The target is an integrase/recombinase from Bacillaceae, or possibly a single domain of one, and the binder is a helical miniprotein of 93 residues.

Target sequence: MKNNDFQELLQNFFLKWMMGQKKVSPSTIQAYKDTFRILLKYMNEEHGVKAISISMEAIDADAIIGFLHYLENNRRNTFRTVNNRLAAIKSFMEYVSYECPEYSGTVRKIKAIPFRK

Starting binder: NKEIKEIKKKLKKQFKKIKKTKKYDSIARLLKFALYYAIESGSEKTRKIVHDKINKMKKKPLNKDEKKFLKLLSELPFLAMFSDKEEIIKVIQ

Co-folded model of the target and the binder:
């Protein structure tokens, strides 16, 4: 698999998947873009990884759990907002499993992360 | 965003290296197009157009400097997709 899989998958998630779904509103697309913008900033600040250099291996369940804690604690987001952010990430991971089955183990673990209640 | 400032520096450096190549004018137009549409519309349709034009150019015979420039240019839509407009405007200047 290529070194830049994450960047290509994320761009194609928006270009092919999100644009291709007739029931996805522009506001939902923008909310998903915001989620990944915040995630990329978090990965840079917490793990020192540039957005252009993030690998799919870096986006594991532990990284996502840490991101959710960051949203709750550092950004003081409500559970509703945190859950919306997690839903965007799960949607992307579902797309990843479809396009690149070799990541199915990571996808399964991230999809198993429970929503906050 | 630091990363979009970094890619501006790399593009500027690499752009000097391609000035003497046969494909300079086509690549310069693609750069202007990518920057314009990343800033003005920010739409998924516009980013798809830029992505498709870059991929079409990659199918042509290219020297190593042209390939490197196109790689940098292909990173710009990704970074612009998740950057503030103000930072993207600074890339043009």
């Amino acid at each position: 698999m290529k070194n830049n899989d994450f960047q290509e998958l994320l761009q194609n998630f928006f270009l092919k998947w999100m644009m291709g779904q007739k029931k996805v509103s522009p506001s939902t697309i923008q909310a998903y873009k915001d989620t990944f913008r915040i995630l990329l900033k978090y990965m840079n600040e917490e793990h020192g990884v540039k957005a252009i250099s993030i690998s799919m291996e870096a986006i594991d369940a532990d990284a996502i759990i840490g991101f959710l804690h960051y949203l709750e604690n550092n950004r003081r987001n409500t559970f509703r907002t945190v859950n919306n952010r997690l839903a965007a990430i799960k949607s992307f991971m579902e797309y990843v499993s479809y396009e690149c089955p070799e990541y199915s183990g990571t996808v399964r673990k991230i999809k198993a992360i429970p929503f906050r209640k | 965003n630091k990363e979009i400032k970094e890619i501006k520096k790399k593009l500027k450096k690499q752009f000097k290296k391609i000035k003497k190549t046969k494909k300079y004018d086509s690549i310069a137009r693609l750069l202007k197009f990518a920057l314009y549409y990343a800033i003005e519309s920010g739409s998924e349709k516009t980013r798809k157009i830029v992505h498709d034009k870059i991929n079409k150019m990659k199918k042509k015979p290219l020297n190593k400097d042209e390939k490197k420039f196109l790689k940098l240019l292909s990173e710009l839509p990704f970074l612009a997709m998740f950057s503030d407009k103000e930072e993207i405007i600074k890339v043009i200047q």

The site is mostly helical. On the target, L10, F14, L15, M19, F36, L40, A51 and I52 offer nonpolar surface, accompanied by polar Q7 and Q11 and positively charged K33, R37 and K50. The starting binder meets it with helices 1, 3 and 4.

Every structure and outcome here is a computer prediction, untested by experiment. Each mutant is compared with the parent, meaning the best design so far, and mutations always refer to the binder.

Q: What does K5->E do in helix 1?

A: The mutant scores level with the parent and is set aside. Neither lysine nor glutamate keeps a steady contact with the target, which probably explains why reversing the charge matters so little.

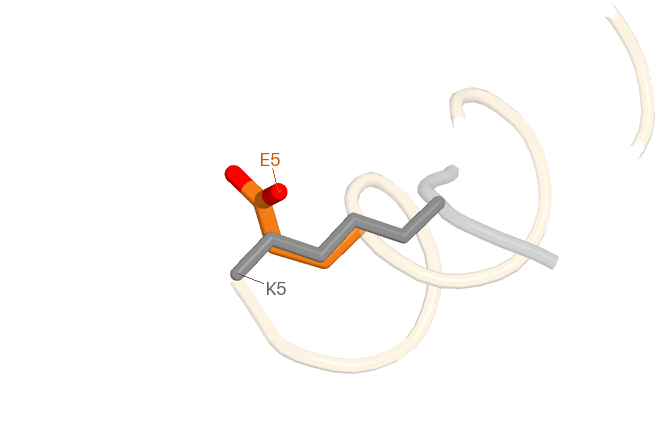
Close-up of K5->E, with the old side chain gray and the new one orange; target residues, blue in these views, are too distant to appear here. Each close-up shows one of several predicted models, with close polar atoms joined by dashes; some don't hold up in repeat predictions, and the text doesn't count them.

Q: How do E3->S, E75->Q and F82->Y fare together?

A: The modelled interaction gets much weaker, and the parent stays. In the parent, binder E3 lies against target K50 and A51 and hydrogen-bonds to the backbone of A51 and I52, while binder E75 rests on target I52. Binder F82 sits among target L10, F14, K33, F36, R37 and L40.

The mutant cannot be placed reliably, so its contacts are unknown. Serine may be too short to make the hydrogen bonds, and tyrosine may push a hydroxyl into largely nonpolar surroundings, but neither effect is tested separately.

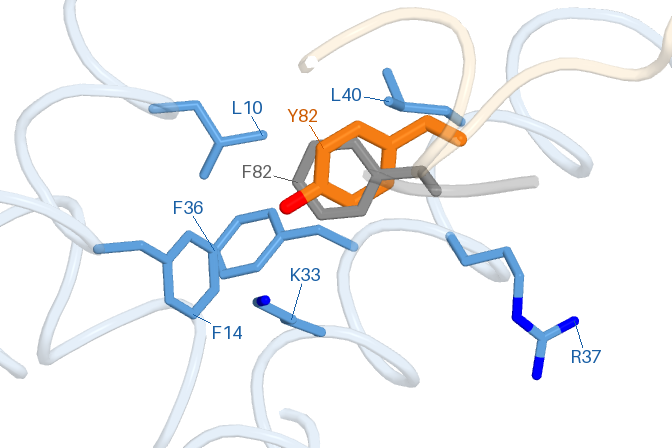
Close-up of F82->Y with target L10, F14, K33, F36, R37 and L40.

Q: What comes of H51->F in helix 3, with E75->Q and P77->I in helix 4?

A: This mutant comes out ahead in the prediction and becomes the parent. Binder H51 has no lasting contact, whereas the phenylalanine lies across target Q11, N12, L15 and K16. Binder Q75 keeps the contact with target I52, and I77, like the proline, only grazes target Q11. Elsewhere, binder K48 reaches target L15, and binder L79 gains a contact with target I52 as F78 loses one.

A nonpolar ring suits the leucine and the carbon stretches of its polar neighbors, and replacing proline may steady helix 4. Both are plausible contributions, though the gain belongs to the three mutations together.

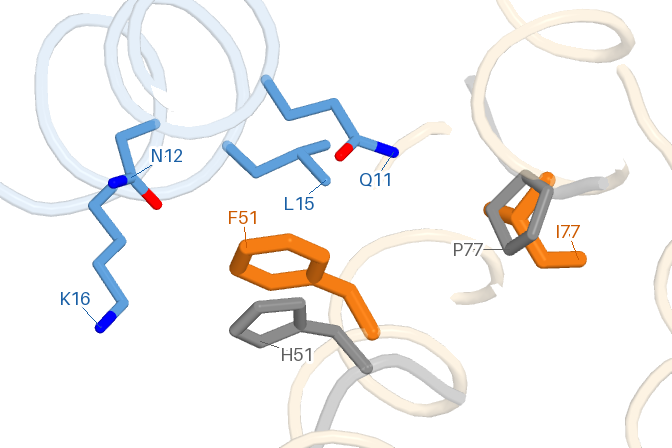
Close-up of H51->F and P77->I with target Q11, N12, L15 and K16.

Q: What happens with D52->E, I77->V and F78->N?

A: The design scores far below the parent, with no dependable placement on the target, and is dropped. In the parent, binder D52 and I77 merely brush target K16 and Q11, respectively. Binder F78, however, nestles among target Q7, L10, Q11, L40 and A51. Trading that ring for a small polar amide is the likeliest cause, although the other mutations could contribute.

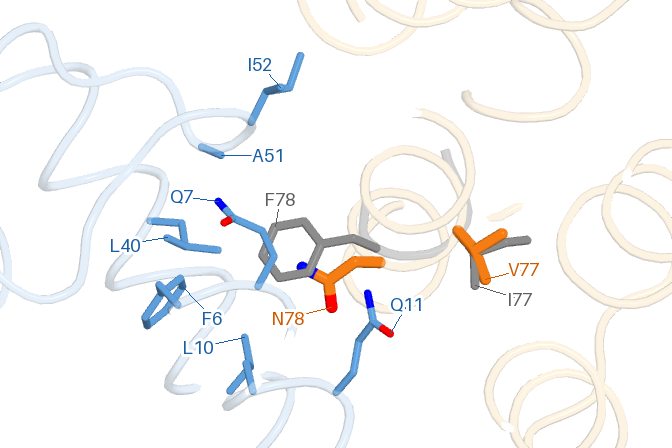
Close-up of F78->N and I77->V with target residues including Q7, L10, Q11, L40 and A51.

Q: What is the effect of F78->T alone?

A: It is expected to reduce affinity sharply, so the parent stands. The model finds no convincing binding arrangement, and this time a single mutation is responsible. Threonine is short and partly polar, and presumably cannot fill the space that phenylalanine occupies against target L10, L40 and A51.

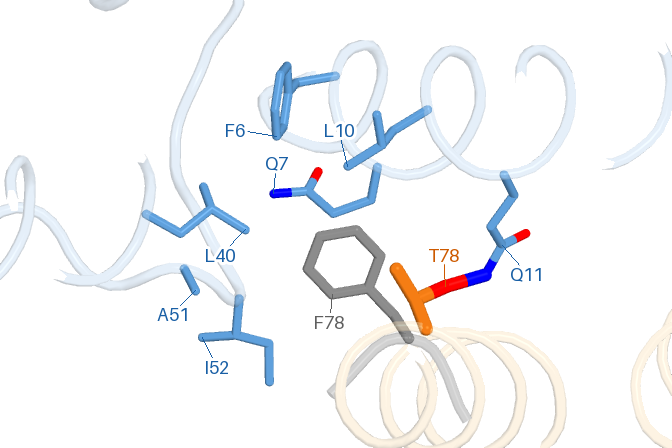
Close-up of F78->T with target residues including Q7, L10, Q11, L40 and A51.

Q: And if F78->T comes with E3->F and R47->V?

A: The modelled interface again deteriorates severely, and none of the three is kept. Phenylalanine cannot make the side-chain hydrogen bonds available to binder E3, while valine removes the positive charge that binder R47 holds near target K33. With no trustworthy complex to inspect, and F78->T sufficient for a large loss, little can be learned about either companion.

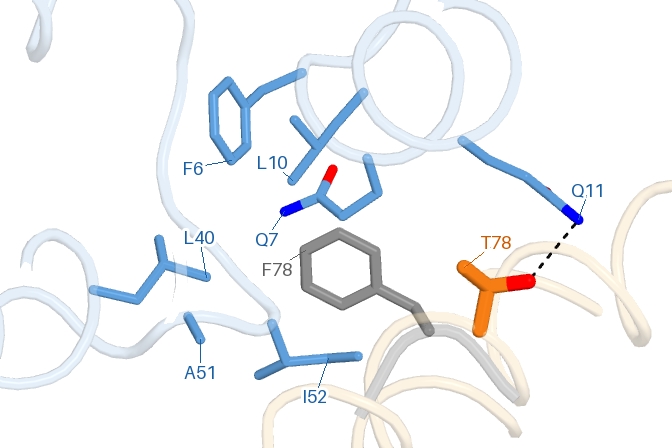
Close-up of F78->T with nearby target residues including F6, L10, L40 and I52.

Q: Where do E6->Y, K71->T and I77->W leave the design?

A: It comes out behind in the prediction, and the parent is retained. Binder E6 forms a salt bridge with target K50, whereas the uncharged tyrosine makes no steady contact. Threonine loses the light touch of binder K71 on target N4, and tryptophan, for all its bulk, still only skims target Q11. The backbone of binder M81 gains a hydrogen bond to target K33. The missing salt bridge is a reasonable suspect, but it is not isolated.

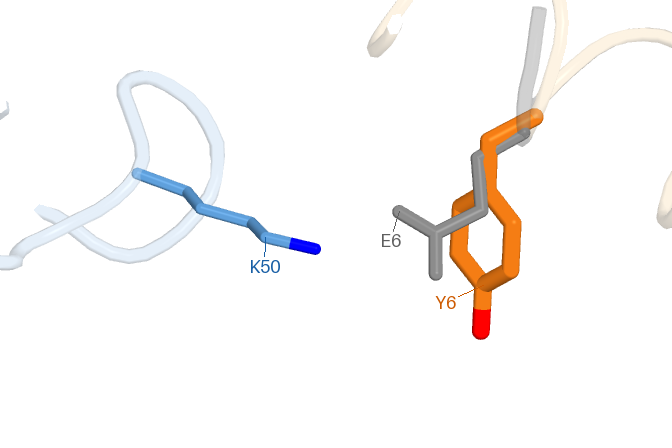
Close-up of E6->Y with target K50.

Q: How does the combination of E44->H, Q75->I and M81->Q perform?

A: The modelled interaction gets far weaker, leaving the parent in place and the mutant's position uncertain. In the parent, binder E44 lies against target M19 and K33 and forms a salt bridge with that lysine. Binder Q75 contacts target I52, and binder M81 covers target Q11 and L15. Histidine gives up the negative charge, branched isoleucine may fit helix 4 less well, and glutamine puts a polar group beside a leucine. Any of these could matter.

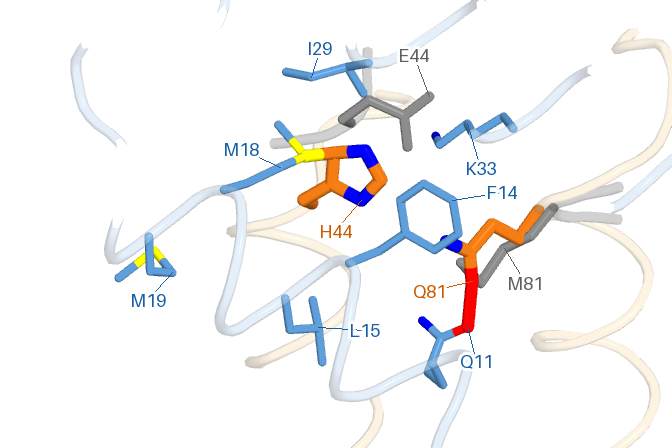
Close-up of E44->H and M81->Q with target residues including Q11, F14, L15, M19 and K33.

Q: What does K71->L change?

A: The prediction hardly moves, and the mutation is not adopted. Leucine, like lysine, makes only glancing contact with target N4. At this edge of the site, a nonpolar side chain seems to find little to bury itself against.

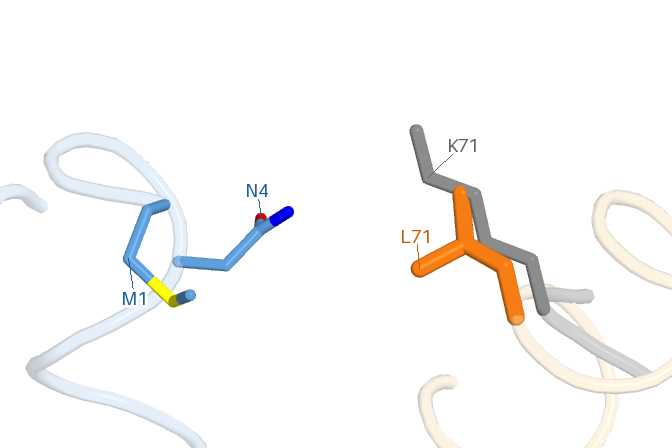
Close-up of K71->L with target M1 and N4.

Q: How does the binder respond to F78->M?

A: The mutant scores below the parent, which keeps its phenylalanine. Methionine retains the contacts with target Q7, Q11 and A51 and adds I52, and the backbone of binder S74 gains a hydrogen bond to target Q11. However, the contacts with target L10 and L40 disappear. The setback is smaller than with threonine, suggesting that a long nonpolar chain partly replaces the ring but cannot match its breadth.

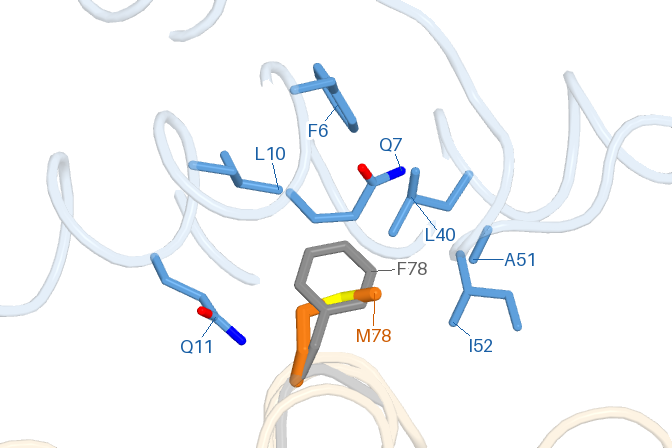
Close-up of F78->M with target residues including Q7, L10, Q11, L40, A51 and I52.

Q: What follows from I77->L?

A: This mutation is expected to enhance affinity, and it is carried forward. Leucine touches target Q11 as lightly as isoleucine does, so its own contacts do not explain the gain. The differences lie elsewhere: binder K48 hydrogen-bonds to the backbone of target L15 and rests on M19, and the backbone of binder S74 hydrogen-bonds to target Q11. Leucine generally fits helices better than isoleucine, so it may help helix 4 settle against the target.

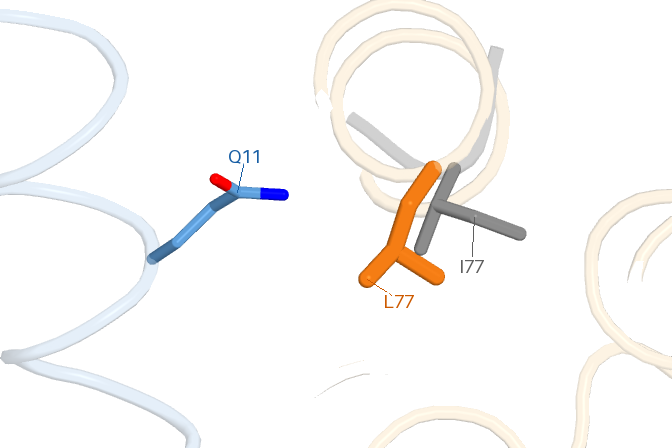
Close-up of I77->L with target Q11.

Q: What do K8->L, E44->M and I88->L do as a set?

A: The modelled interface is about as good as before, so the parent is unchanged. Binder positions 8 and 88 have no steady target contact in either form. Methionine at 44 gives up the salt bridge with target K33 but lies against target F14, M19, I29 and K33. Binder S74 and M81 lose their contacts with target Q11. Broader nonpolar packing may offset these losses, which suggests that position 44 does not strictly need a charge.

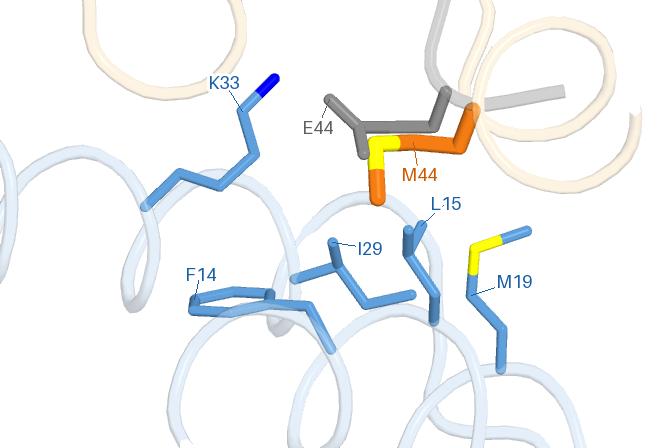
Close-up of E44->M with target F14, L15, M19, I29 and K33.

Q: What is the result of A28->K, K53->L and F78->T?

A: The mutant falls far behind in the prediction and is discarded. Binder A28 and K53 have no regular contact with the target in the parent, and the mutant gives no reliable complex. Losing the ring from beside target L10 and L40 is probably explanation enough, given what F78->T does alone.

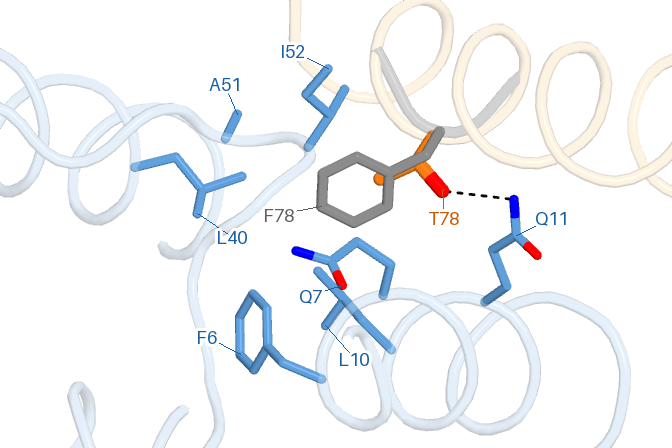
Close-up of F78->T with target residues including Q7, L10, Q11 and L40.

Q: What does R47->M do in helix 3?

A: It scores about the same as the parent and is not kept. Binder R47 places a positive charge close to target K33, while neutral methionine just brushes target L15. Removing a like-charge pair might seem helpful, but this one apparently costs little, perhaps because both long side chains can move.

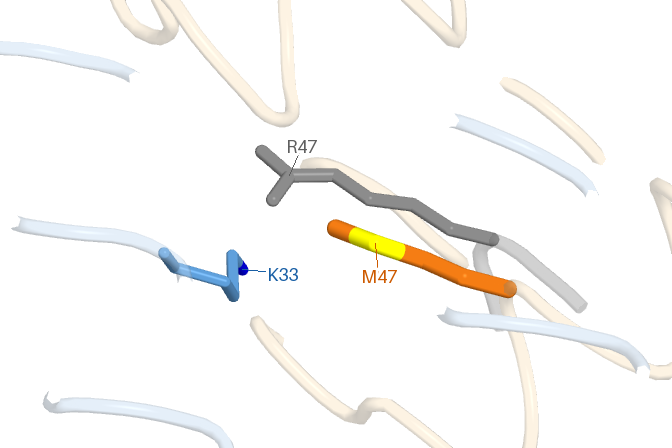
Close-up of R47->M with target K33.

Q: What if R47->M is joined by S26->K and L72->A?

A: The modelled interaction gets stronger, and this mutant becomes the parent. Binder M47 again only grazes target L15, and positions 26 and 72 make no steady target contact before or after. Binder F78 regains target I52, while binder D84 loses a salt bridge with target R37.

Since R47->M alone makes no real difference, the gain appears to need at least one of the other mutations. The contacts do not settle why, though a subtle change in how the binder's helices sit is possible.

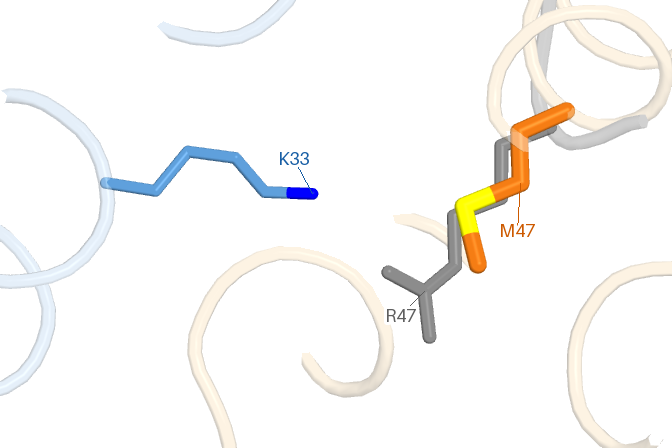
Close-up of R47->M beside target K33.

Q: How does F78->T fare in this parent?

A: The modelled interface deteriorates greatly, and the parent stays. Threonine touches target Q7 and hydrogen-bonds to Q11, but loses the ring's contacts with target L10, L40, A51 and I52. Binder K48 also loses its hydrogen bond to the backbone of target L15, and binder M81 leaves target Q11, although binder F82 gains target R37. A polar bond seems a poor substitute for filling this nonpolar space.

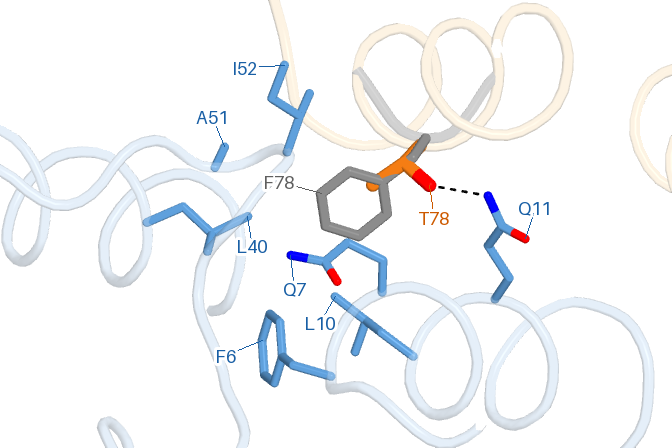
Close-up of F78->T with target Q7, L10, Q11, L40, A51 and I52.

The best design overall carries S26->K, R47->M, H51->F, L72->A, E75->Q and P77->L, the last by way of isoleucine. It scores far above the starting binder, and its interface is predicted with confidence.

Final binder: NKEIKEIKKKLKKQFKKIKKTKKYDKIARLLKFALYYAIESGSEKTMKIVFDKINKMKKKPLNKDEKKFLKALSQLLFLAMFSDKEEIIKVIQ

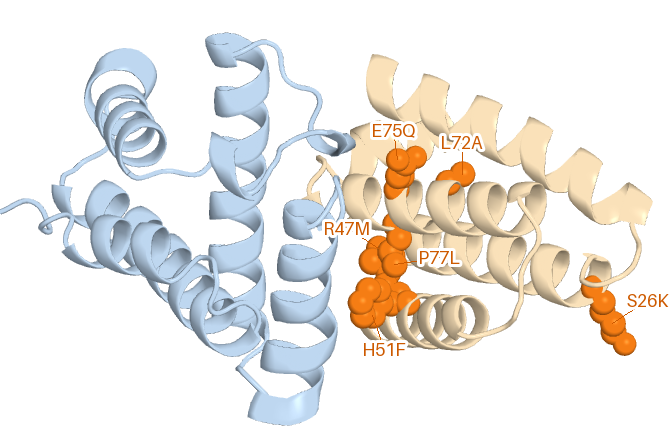
The whole final complex, with the target pale blue, the binder pale orange and side chains that differ from the start as orange spheres.

For this target, the predictions favor large nonpolar side chains on binder helix 4. The firmest evidence is for F78, which reaches target L10, L40, A51 and I52. Beside it, binder F82 meets target L10, F14, K33, F36 and L40, and binder M81 covers target Q11, F14 and L15. Binder F51 extends the patch over target Q11, N12 and L15, while binder I7, Q75 and L79 gather around target I52. Leucine is preferred to isoleucine at binder position 77, despite its slight contact.

Around this core, the favored design keeps binder E3 bonded to the backbone of target A51 and I52, binder E6 paired with target K50, and binder E44 paired with target K33, although methionine appears tolerable at 44. Binder K48 and S74 add hydrogen bonds to target L15 and Q11.

The predictions argue most strongly against a small or polar residue at binder position 78, where even methionine falls short. They also suggest caution with polar replacements at 81 and 82 and with removing the glutamates at 3 and 6, though those changes appear only in combinations. The single changes that alter charge at binder positions 5, 47 and 71 bring no predicted benefit on their own.